The target is a glutaredoxin family protein from Teredinibacter. Its binding site combines helices and neighbouring loops, with acidic, basic and hydrophobic side chains close together.

Target sequence: MTASNQPFDHLTLYHSPTCGYCMRVYRALDTMQIKIGGANVASDYDARQLLRSQGGKTQVPALRIEHGNGKVQWMYESLDIINYLKTFKKSIAQ

The binder is a nanobody (VHH), starting from this sequence: DVQLVESGGGLVQPGGSLRLSCAASESILRIFAMAWYRQGPGEQRELVAVIFSDGDTFYADSVKGRFTISRDNAKNMVYLLMSNLRPEDTAVYYCNRDESKPWGQGTQVTVSS

Backbone model:
């Protein structure tokens, strides 16, 4: 089954390979059949610098949300991120 | 600031049951996910169960099928019903919204014969 990420193109998950909380988010995405962009802060210098400068925290997971007005929101904590993704998916299924 | 208070712990024999309670000072359960965590002796704190704002639940593999998280939004309460308890469930149990928020004192659960 192929998951589509077009309604989720404004979302980017910042993560690292050793991050257990990041894996919690990815497992939830798989269950919901959602694909979103990823930014690996361990291997992608530009992603790491962006997280530090715009996010204000260097911790992962972090969800970068691009709003339609060009404003960017950063959301931390795996449970908050999963809760947001669940509610957003429901809002677009209508 | 929302205050969260855990209660309901105690000493129980293997195979027994307990219900833990988490009282929230404000009406937040329809807005945020709420979770139970536990920390055993010499261990790191681990996630046990989550109830999301839409009512969906998640359980750690070690407790799946034995523990049930629930809530009463009108009373601002989150519960953890623990059944078929094992010695490895011995821990201090904490209720929290997310890991970055201050932890309460927790409630001790001891499973011993």
């Amino acid at each position: 089954m192929t998951a589509s990420n077009q309604p989720f193109d404004h979302l980017t998950l910042y993560h690292s390979p050793t991050c257990g909380y990041c894996m919690r988010v990815y497992r939830a995405l798989d269950t919901m059949q959602i694909k979103i962009g990823g930014a690996n802060v361990a291997s992608d210098y530009d992603a790491r610098q962006l997280l530090r400068s715009q996010g204000g925290k260097t911790q992962v997971p972090a969800l970068r949300i691009e709003h339609g007005n060009g404003k960017v929101q950063w959301m931390y904590e795996s449970l908050d991120i999963i809760n947001y993704l669940k509610t957003f998916k429901k809002s677009i299924a209508q | 600031d929302v205050q969260l208070v855990e209660s309901g712990g105690g000493l129980v024999q293997p195979g027994g049951s307990l219900r833990l309670s988490c009282a929230a000072s404000e009406s937040i359960l329809r807005i945020f996910a709420m979770a139970w965590y536990r920390q055993g002796p010499g261990e790191q704190r681990e996630l046990v169960a989550v109830i999301f704002s839409d009512g969906d639940t998640f359980y750690a593999d070690s407790v799946k099928g034995r523990f049930t998280i629930s809530r009463d939004n009108a009373k601002n309460m989150v519960y953890l019903l623990m059944s078929n308890l094992r010695p490895e469930d011995t821990a201090v149990y904490y209720c929290n919204r997310d890991e970055s928020k201050p932890w309460g004192q927790g409630t001790q659960v001891t499973v011993s014969s």

Residues are numbered sequentially along each chain, not by an antibody scheme. Every change in binding described here is a computer model's judgement of a predicted structure, and nothing is measured. Each variant is made from, and compared with, the best design so far, called the parent.

## Isoleucine at 53

Ser53, in the binder's CDR2 loop, hydrogen-bonds to target Asn83 through both backbone and side chain. What does isoleucine in place of Ser53 do?

Predicted affinity falls, and the model cannot place the binder reliably. Losing the hydroxyl and adding a branched side chain may both disturb the pairing with Asn83.

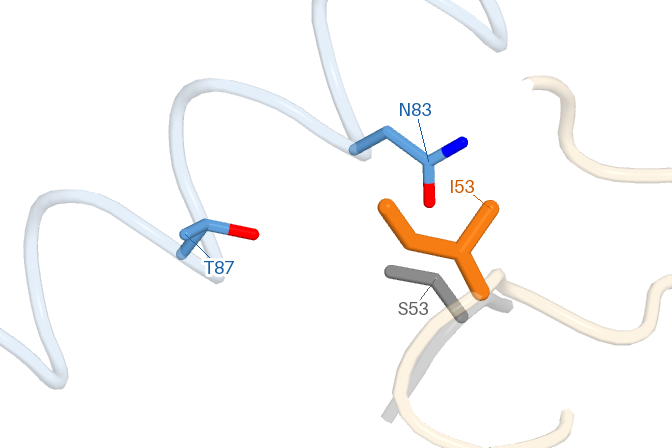
Isoleucine in place of Ser53, with the old side chain gray, the new one orange, and target Asn83 and Thr87 blue. Dashes in these pictures mark polar contacts in a single prediction; the text goes by what most predictions agree on, which may be fewer bonds.

## Asparagine at 33

Ala33 in CDR1 rests against target Asn83. How does asparagine in place of Ala33 fare?

It comes out behind in the prediction. No dependable structure emerges, but the space beside Asn83 may suit a small nonpolar group.

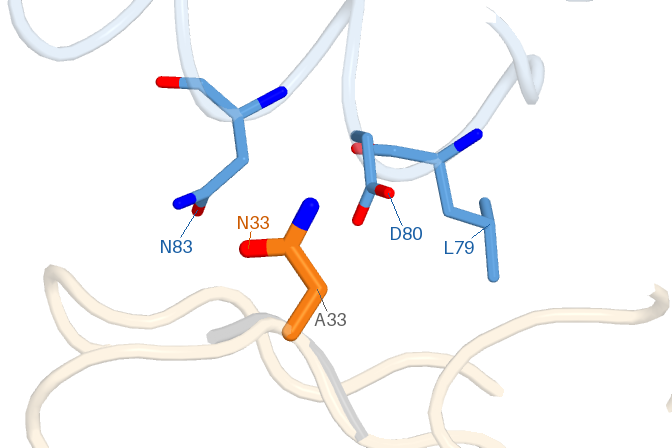
Asparagine in place of Ala33, overlaid on the parent's pose near target Leu79, Asp80 and Asn83.

## Leucine at 99

Glu99 in CDR3 touches target Tyr21 and forms a salt bridge with Arg24, while lying near the like-charged Glu77. What follows from leucine in place of Glu99?

The mutation is predicted to be harmful, and the binder's position becomes uncertain. The salt bridge probably matters more than relief from repulsion.

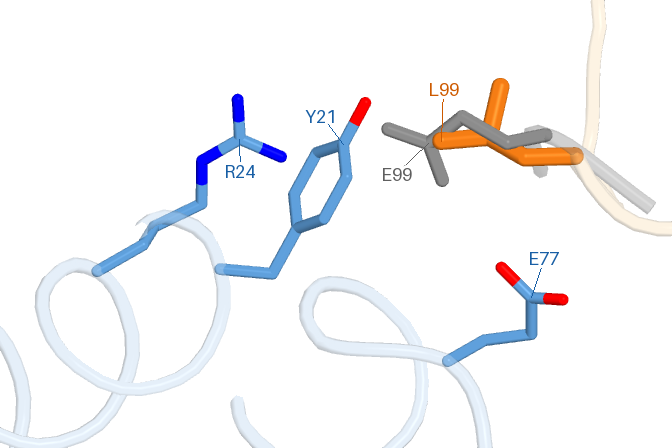
Leucine in place of Glu99, beside target Tyr21, Arg24 and Glu77.

## Tryptophan at 52, valine at 53

Binder Phe52 lies across target Ile82, Asn83 and Lys86, next to the bonds Ser53 makes with Asn83. What happens with tryptophan in place of Phe52 and valine in place of Ser53?

Predicted affinity falls, with no trustworthy arrangement to inspect. The larger ring, the missing hydroxyl or both could be responsible.

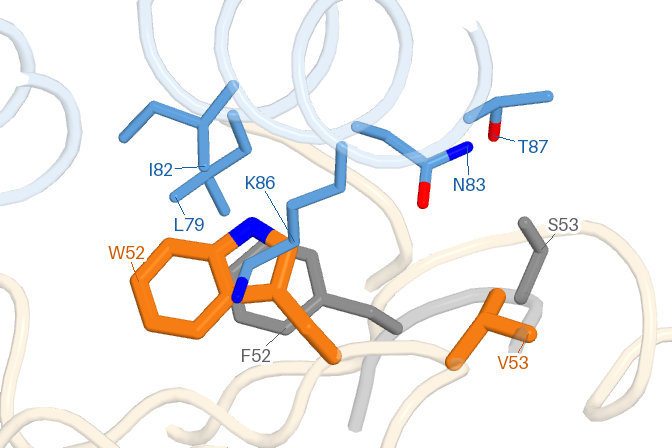
Tryptophan in place of Phe52 and valine in place of Ser53, near target Ile82, Asn83 and Lys86.

## Serine at 54

Asp54 in CDR2 forms salt bridges with target Lys86 and Lys90. What is the effect of serine in place of Asp54?

The prediction puts this variant behind and leaves its placement unresolved. A neutral serine presumably complements the lysines less well than an acid does.

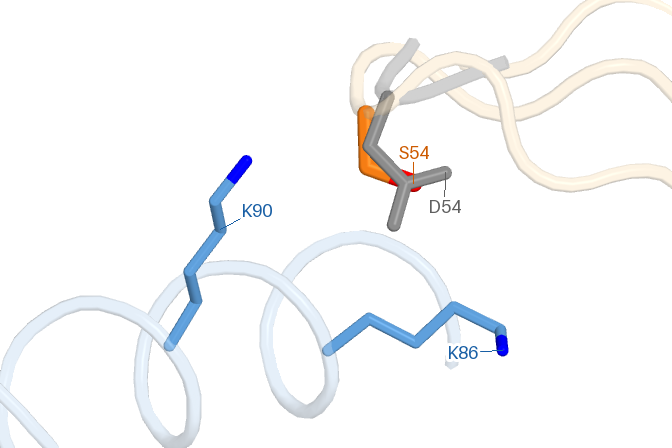
Serine in place of Asp54, with target Lys86 and Lys90.

## Glutamine at 53

Binder Ser53 offers its hydroxyl to target Asn83. How does glutamine in place of Ser53 compare?

It is predicted to be harmful, and no clear binding geometry results. Glutamine can form hydrogen bonds too, but may be too long for so close a partner.

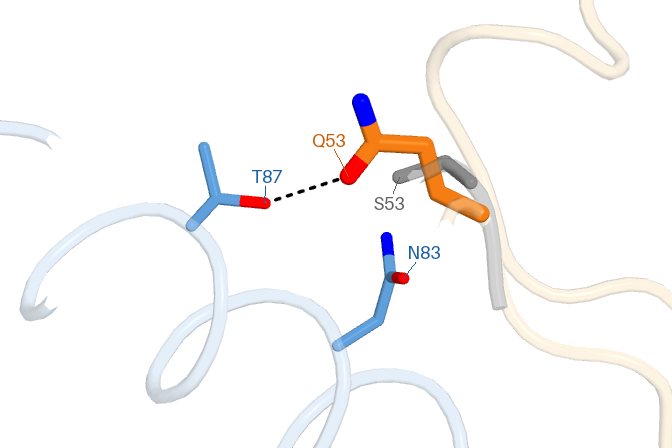
Glutamine in place of Ser53, with target Asn83 and Thr87.

## Glutamate at 54

The parent is still the starting design, whose Asp54 pairs with target Lys86 and Lys90. What does glutamate in place of Asp54 do?

Predicted affinity rises, and this variant becomes the parent. Glu54 lies against Lys86 and keeps that salt bridge, though the contact with Lys90 is gone. The extra methylene may let the same charge meet Lys86 more comfortably.

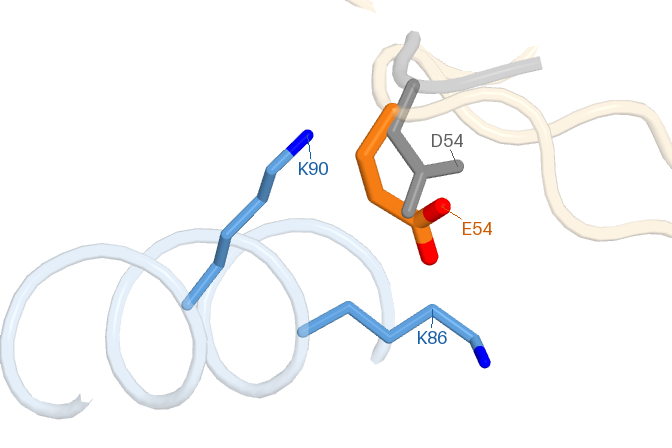
Glutamate in place of Asp54, with target Lys86 and Lys90.

## Asparagine at 100

Ser100 in CDR3 touches target Glu77. How does asparagine in place of Ser100 fare?

This variant comes out behind in the prediction. Asn100 keeps the contact and adds a hydrogen bond to Glu77, so the contacts do not explain the loss.

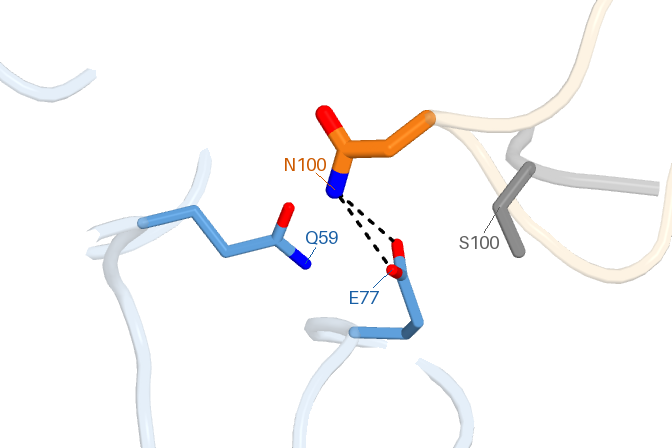
Asparagine in place of Ser100, near target Gln59 and Glu77.

## Glutamine at 53, beside Glu54

In the parent carrying Glu54, Ser53 still hydrogen-bonds to target Asn83. What does glutamine in place of Ser53 do here?

Predicted affinity falls sharply, and the complex is poorly defined. The neighbouring glutamate apparently does nothing to accommodate a longer side chain at 53.

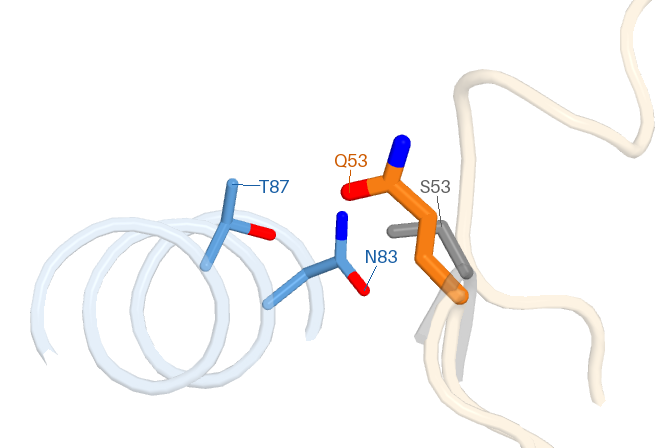
Glutamine in place of Ser53, overlaid on the parent's pose near target Asn83 and Thr87.

## Arginine at 50

Val50 in CDR2 makes a hydrophobic contact with target Leu79. What happens with arginine in place of Val50?

The mutation is predicted to be very harmful. The model settles on no convincing fit, plausibly because a long, charged side chain is a poor partner for leucine.

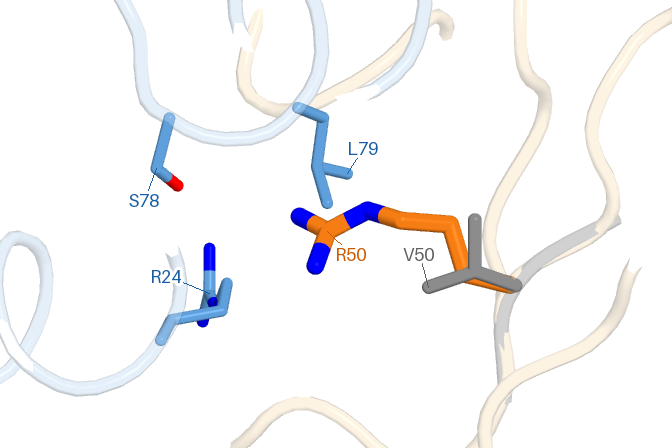
Arginine in place of Val50, overlaid on the parent's pose near target Arg24, Ser78 and Leu79.

## Methionine at 35

Binder Ala35 only grazes target Leu79. What is the effect of methionine in place of Ala35?

The variant lands far behind in the prediction, without a reliable structure. A light contact need not mean spare room, and methionine may crowd the interface or the binder itself.

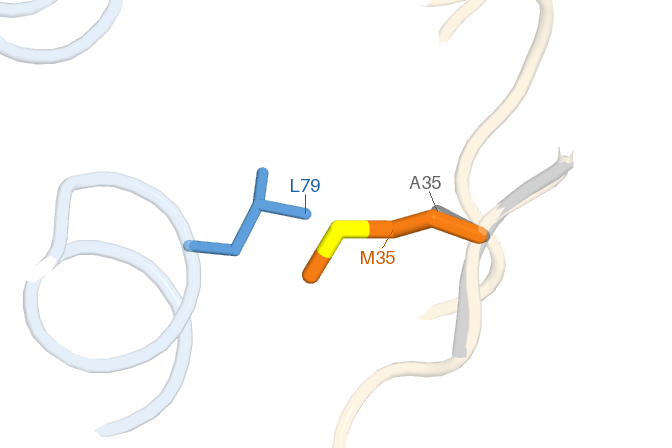
Methionine in place of Ala35, overlaid on the parent's pose near target Leu79.

## Glycine at 53

Both the backbone and the hydroxyl of binder Ser53 engage target Asn83. How does glycine in place of Ser53 compare?

Predicted affinity falls steeply, and the binder's orientation is uncertain. Glycine adds no bulk, so the missing hydroxyl or a looser loop is the likelier cause.

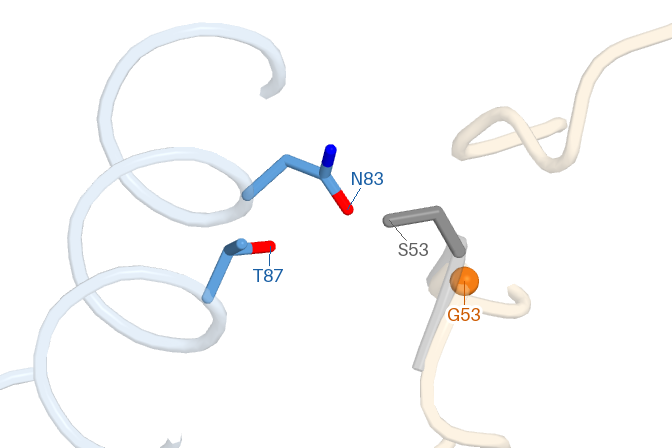
Glycine in place of Ser53, overlaid on the parent's pose near target Asn83 and Thr87.

## Leucine at 35, serine at 56

Binder Ala35 brushes target Leu79, and binder Asp56 forms a salt bridge with target Lys86. What follows from leucine in place of Ala35 and serine in place of Asp56?

Together they are predicted to be very harmful, and yield no credible complex. Crowding at 35 and lost charge at 56 are both plausible, but cannot be separated.

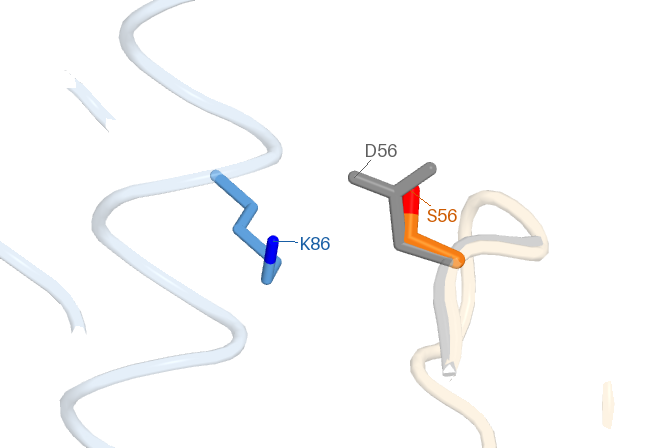
Serine in place of Asp56, overlaid on the parent's pose near target Lys86.

## Glutamine at 52, lysine at 98

Binder Phe52 covers target Ile82, Asn83 and Lys86, while binder Asp98 sits near the target's acidic Glu77 and Asp80. What do glutamine in place of Phe52 and lysine in place of Asp98 do?

The pair comes out far behind in the prediction, with its contacts unresolved. Losing the ring may outweigh any gain from reversing the charge, or Asp98 may be useful despite its acidic neighbours.

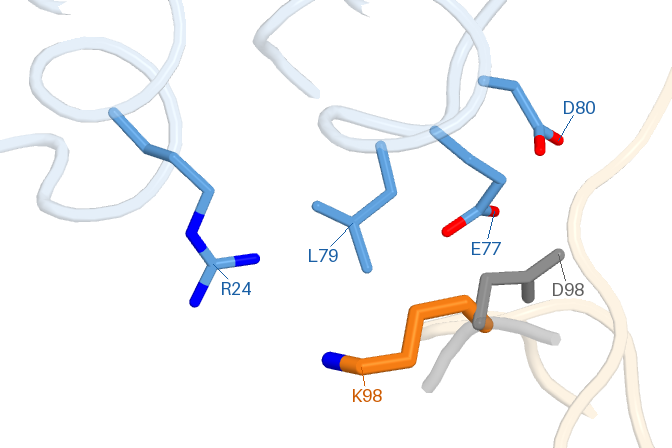
Lysine in place of Asp98, with target Arg24, Glu77, Leu79 and Asp80.

## Serine at 33 and 56

Binder Ala33 meets target Asn83, and binder Asp56 pairs with target Lys86. How do serine in place of Ala33 and serine in place of Asp56 fare?

Predicted affinity falls a long way, and the model is unsure where the binder sits. Both variants lacking Asp56 do badly, which suggests its charge matters, though neither isolates it.

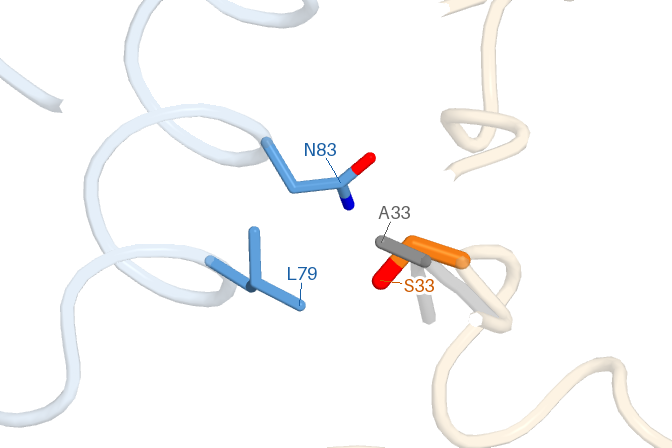
Serine in place of Ala33, overlaid on the parent's pose near target Leu79 and Asn83.

## Tyrosine at 52, arginine at 100

Binder Phe52 contacts target Ile82, Asn83 and Lys86, and binder Ser100 touches target Glu77. What happens with tyrosine in place of Phe52 and arginine in place of Ser100?

The variant comes out ahead in the prediction, and both mutations join Glu54 in the parent. Tyr52 keeps the ring's contacts. On the target, Arg100 forms a salt bridge with Glu77, reaches Tyr21 and Gln59, and hydrogen-bonds to the backbone of Tyr76. Elsewhere, binder Leu47 loses contact with target Arg24, and binder Asp98 is no longer close to target Asp80. Arginine's reach and charge offer a plausible explanation, but neither mutation is tested alone.

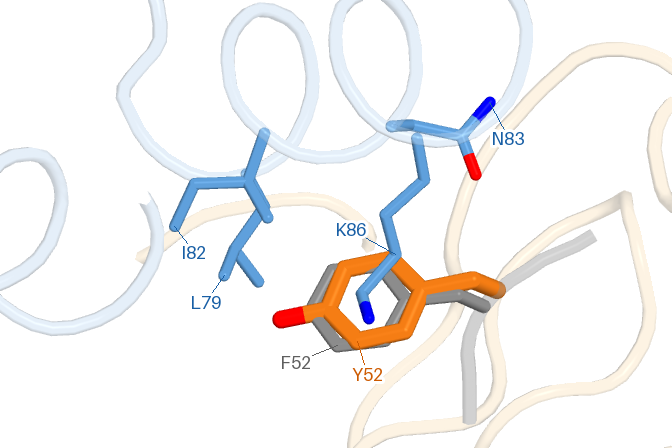
Tyrosine in place of Phe52, with target Leu79, Ile82, Asn83 and Lys86.

## Lysine at 32

Phe32 in CDR1 makes only glancing contact with target Asp80 and Asn83. What does lysine in place of Phe32 do?

It is predicted to be very harmful, leaving no well-defined complex. Such light contacts hardly explain this, though the ring may support the shape of its own loop.

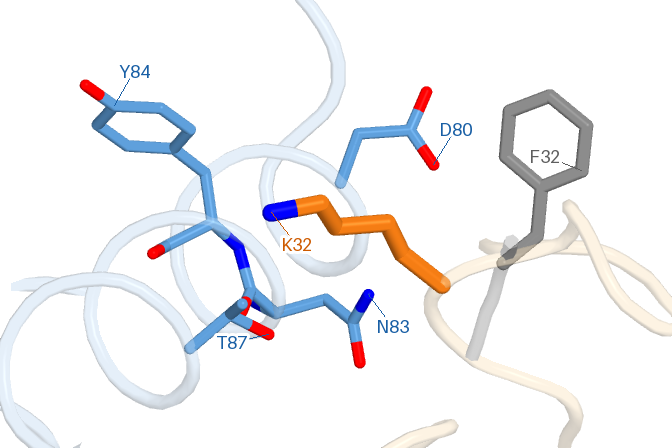
Lysine in place of Phe32, overlaid on the parent's pose near target Asp80, Asn83, Tyr84 and Thr87.

## Tyrosine at 101

Lys101 in CDR3 lies against target Glu77. How does tyrosine in place of Lys101 compare?

Predicted affinity rises, and the mutation is kept. Tyr101 retains the Glu77 contact and adds a hydrogen bond to target Asp80, while binder Arg100 loses its bond to the target's Tyr76 backbone. The lysine makes no salt bridge in the parent, so trading its charge for a hydrogen-bonding ring may cost little.

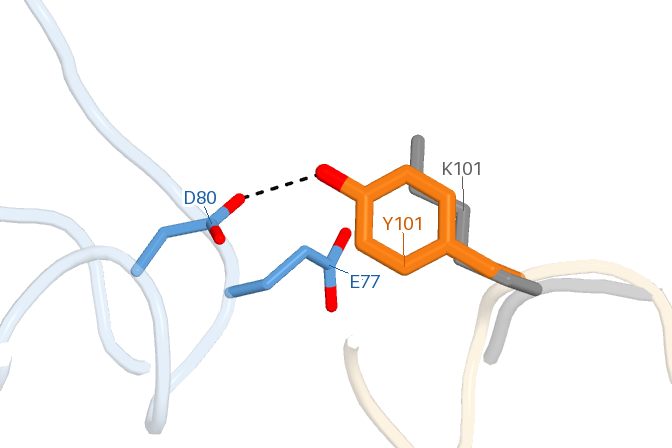
Tyrosine in place of Lys101, with target Glu77 and Asp80.

## What this target wants

The best design carries glutamate in place of Asp54, tyrosine in place of Phe52, arginine in place of Ser100 and tyrosine in place of Lys101. It comes out far ahead of the start in the prediction, with moderate confidence in its modelled interface.

Final sequence: DVQLVESGGGLVQPGGSLRLSCAASESILRIFAMAWYRQGPGEQRELVAVIYSEGDTFYADSVKGRFTISRDNAKNMVYLLMSNLRPEDTAVYYCNRDERYPWGQGTQVTVSS

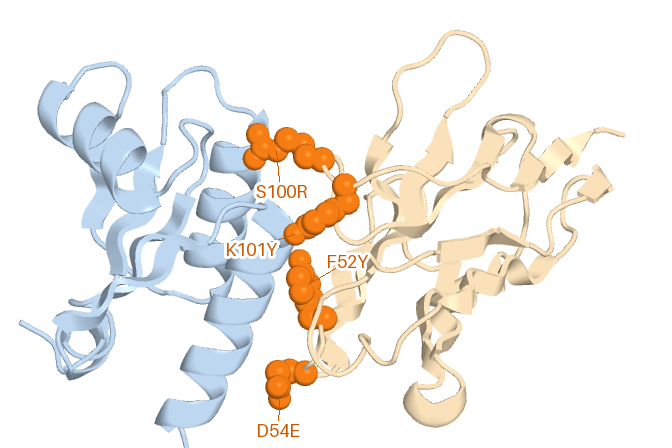
The final complex, with the target pale blue, the binder pale orange and the side chains that differ from the start as orange spheres.

Around target Asn83, the predictions favor a close fit: the backbone of binder Ile31, alanine at 33, a phenylalanine or tyrosine ring at 52, and serine at 53, where every replacement tried does worse. Facing target Leu79, they favor the compact, nonpolar Val50 and Ala35.

Near target Lys86, they favor acids at binder positions 54 and probably 56. Glutamate does best at 54, although only Asp56 shows a salt bridge to that lysine in the final model.

In CDR3, the favored design pairs Arg97 and Tyr101 with target Asp80, Glu99 with target Arg24, and Arg100 with target Glu77 and the Val60 backbone. Binder Asp98 hydrogen-bonds to target Ser78 and the backbone of Ser78 and Leu79, despite the like charge nearby.

The predictions argue against adding bulk at binder positions 33, 35 or 53, putting a positive charge at 32 or 50, and removing the acids that face the target's basic residues.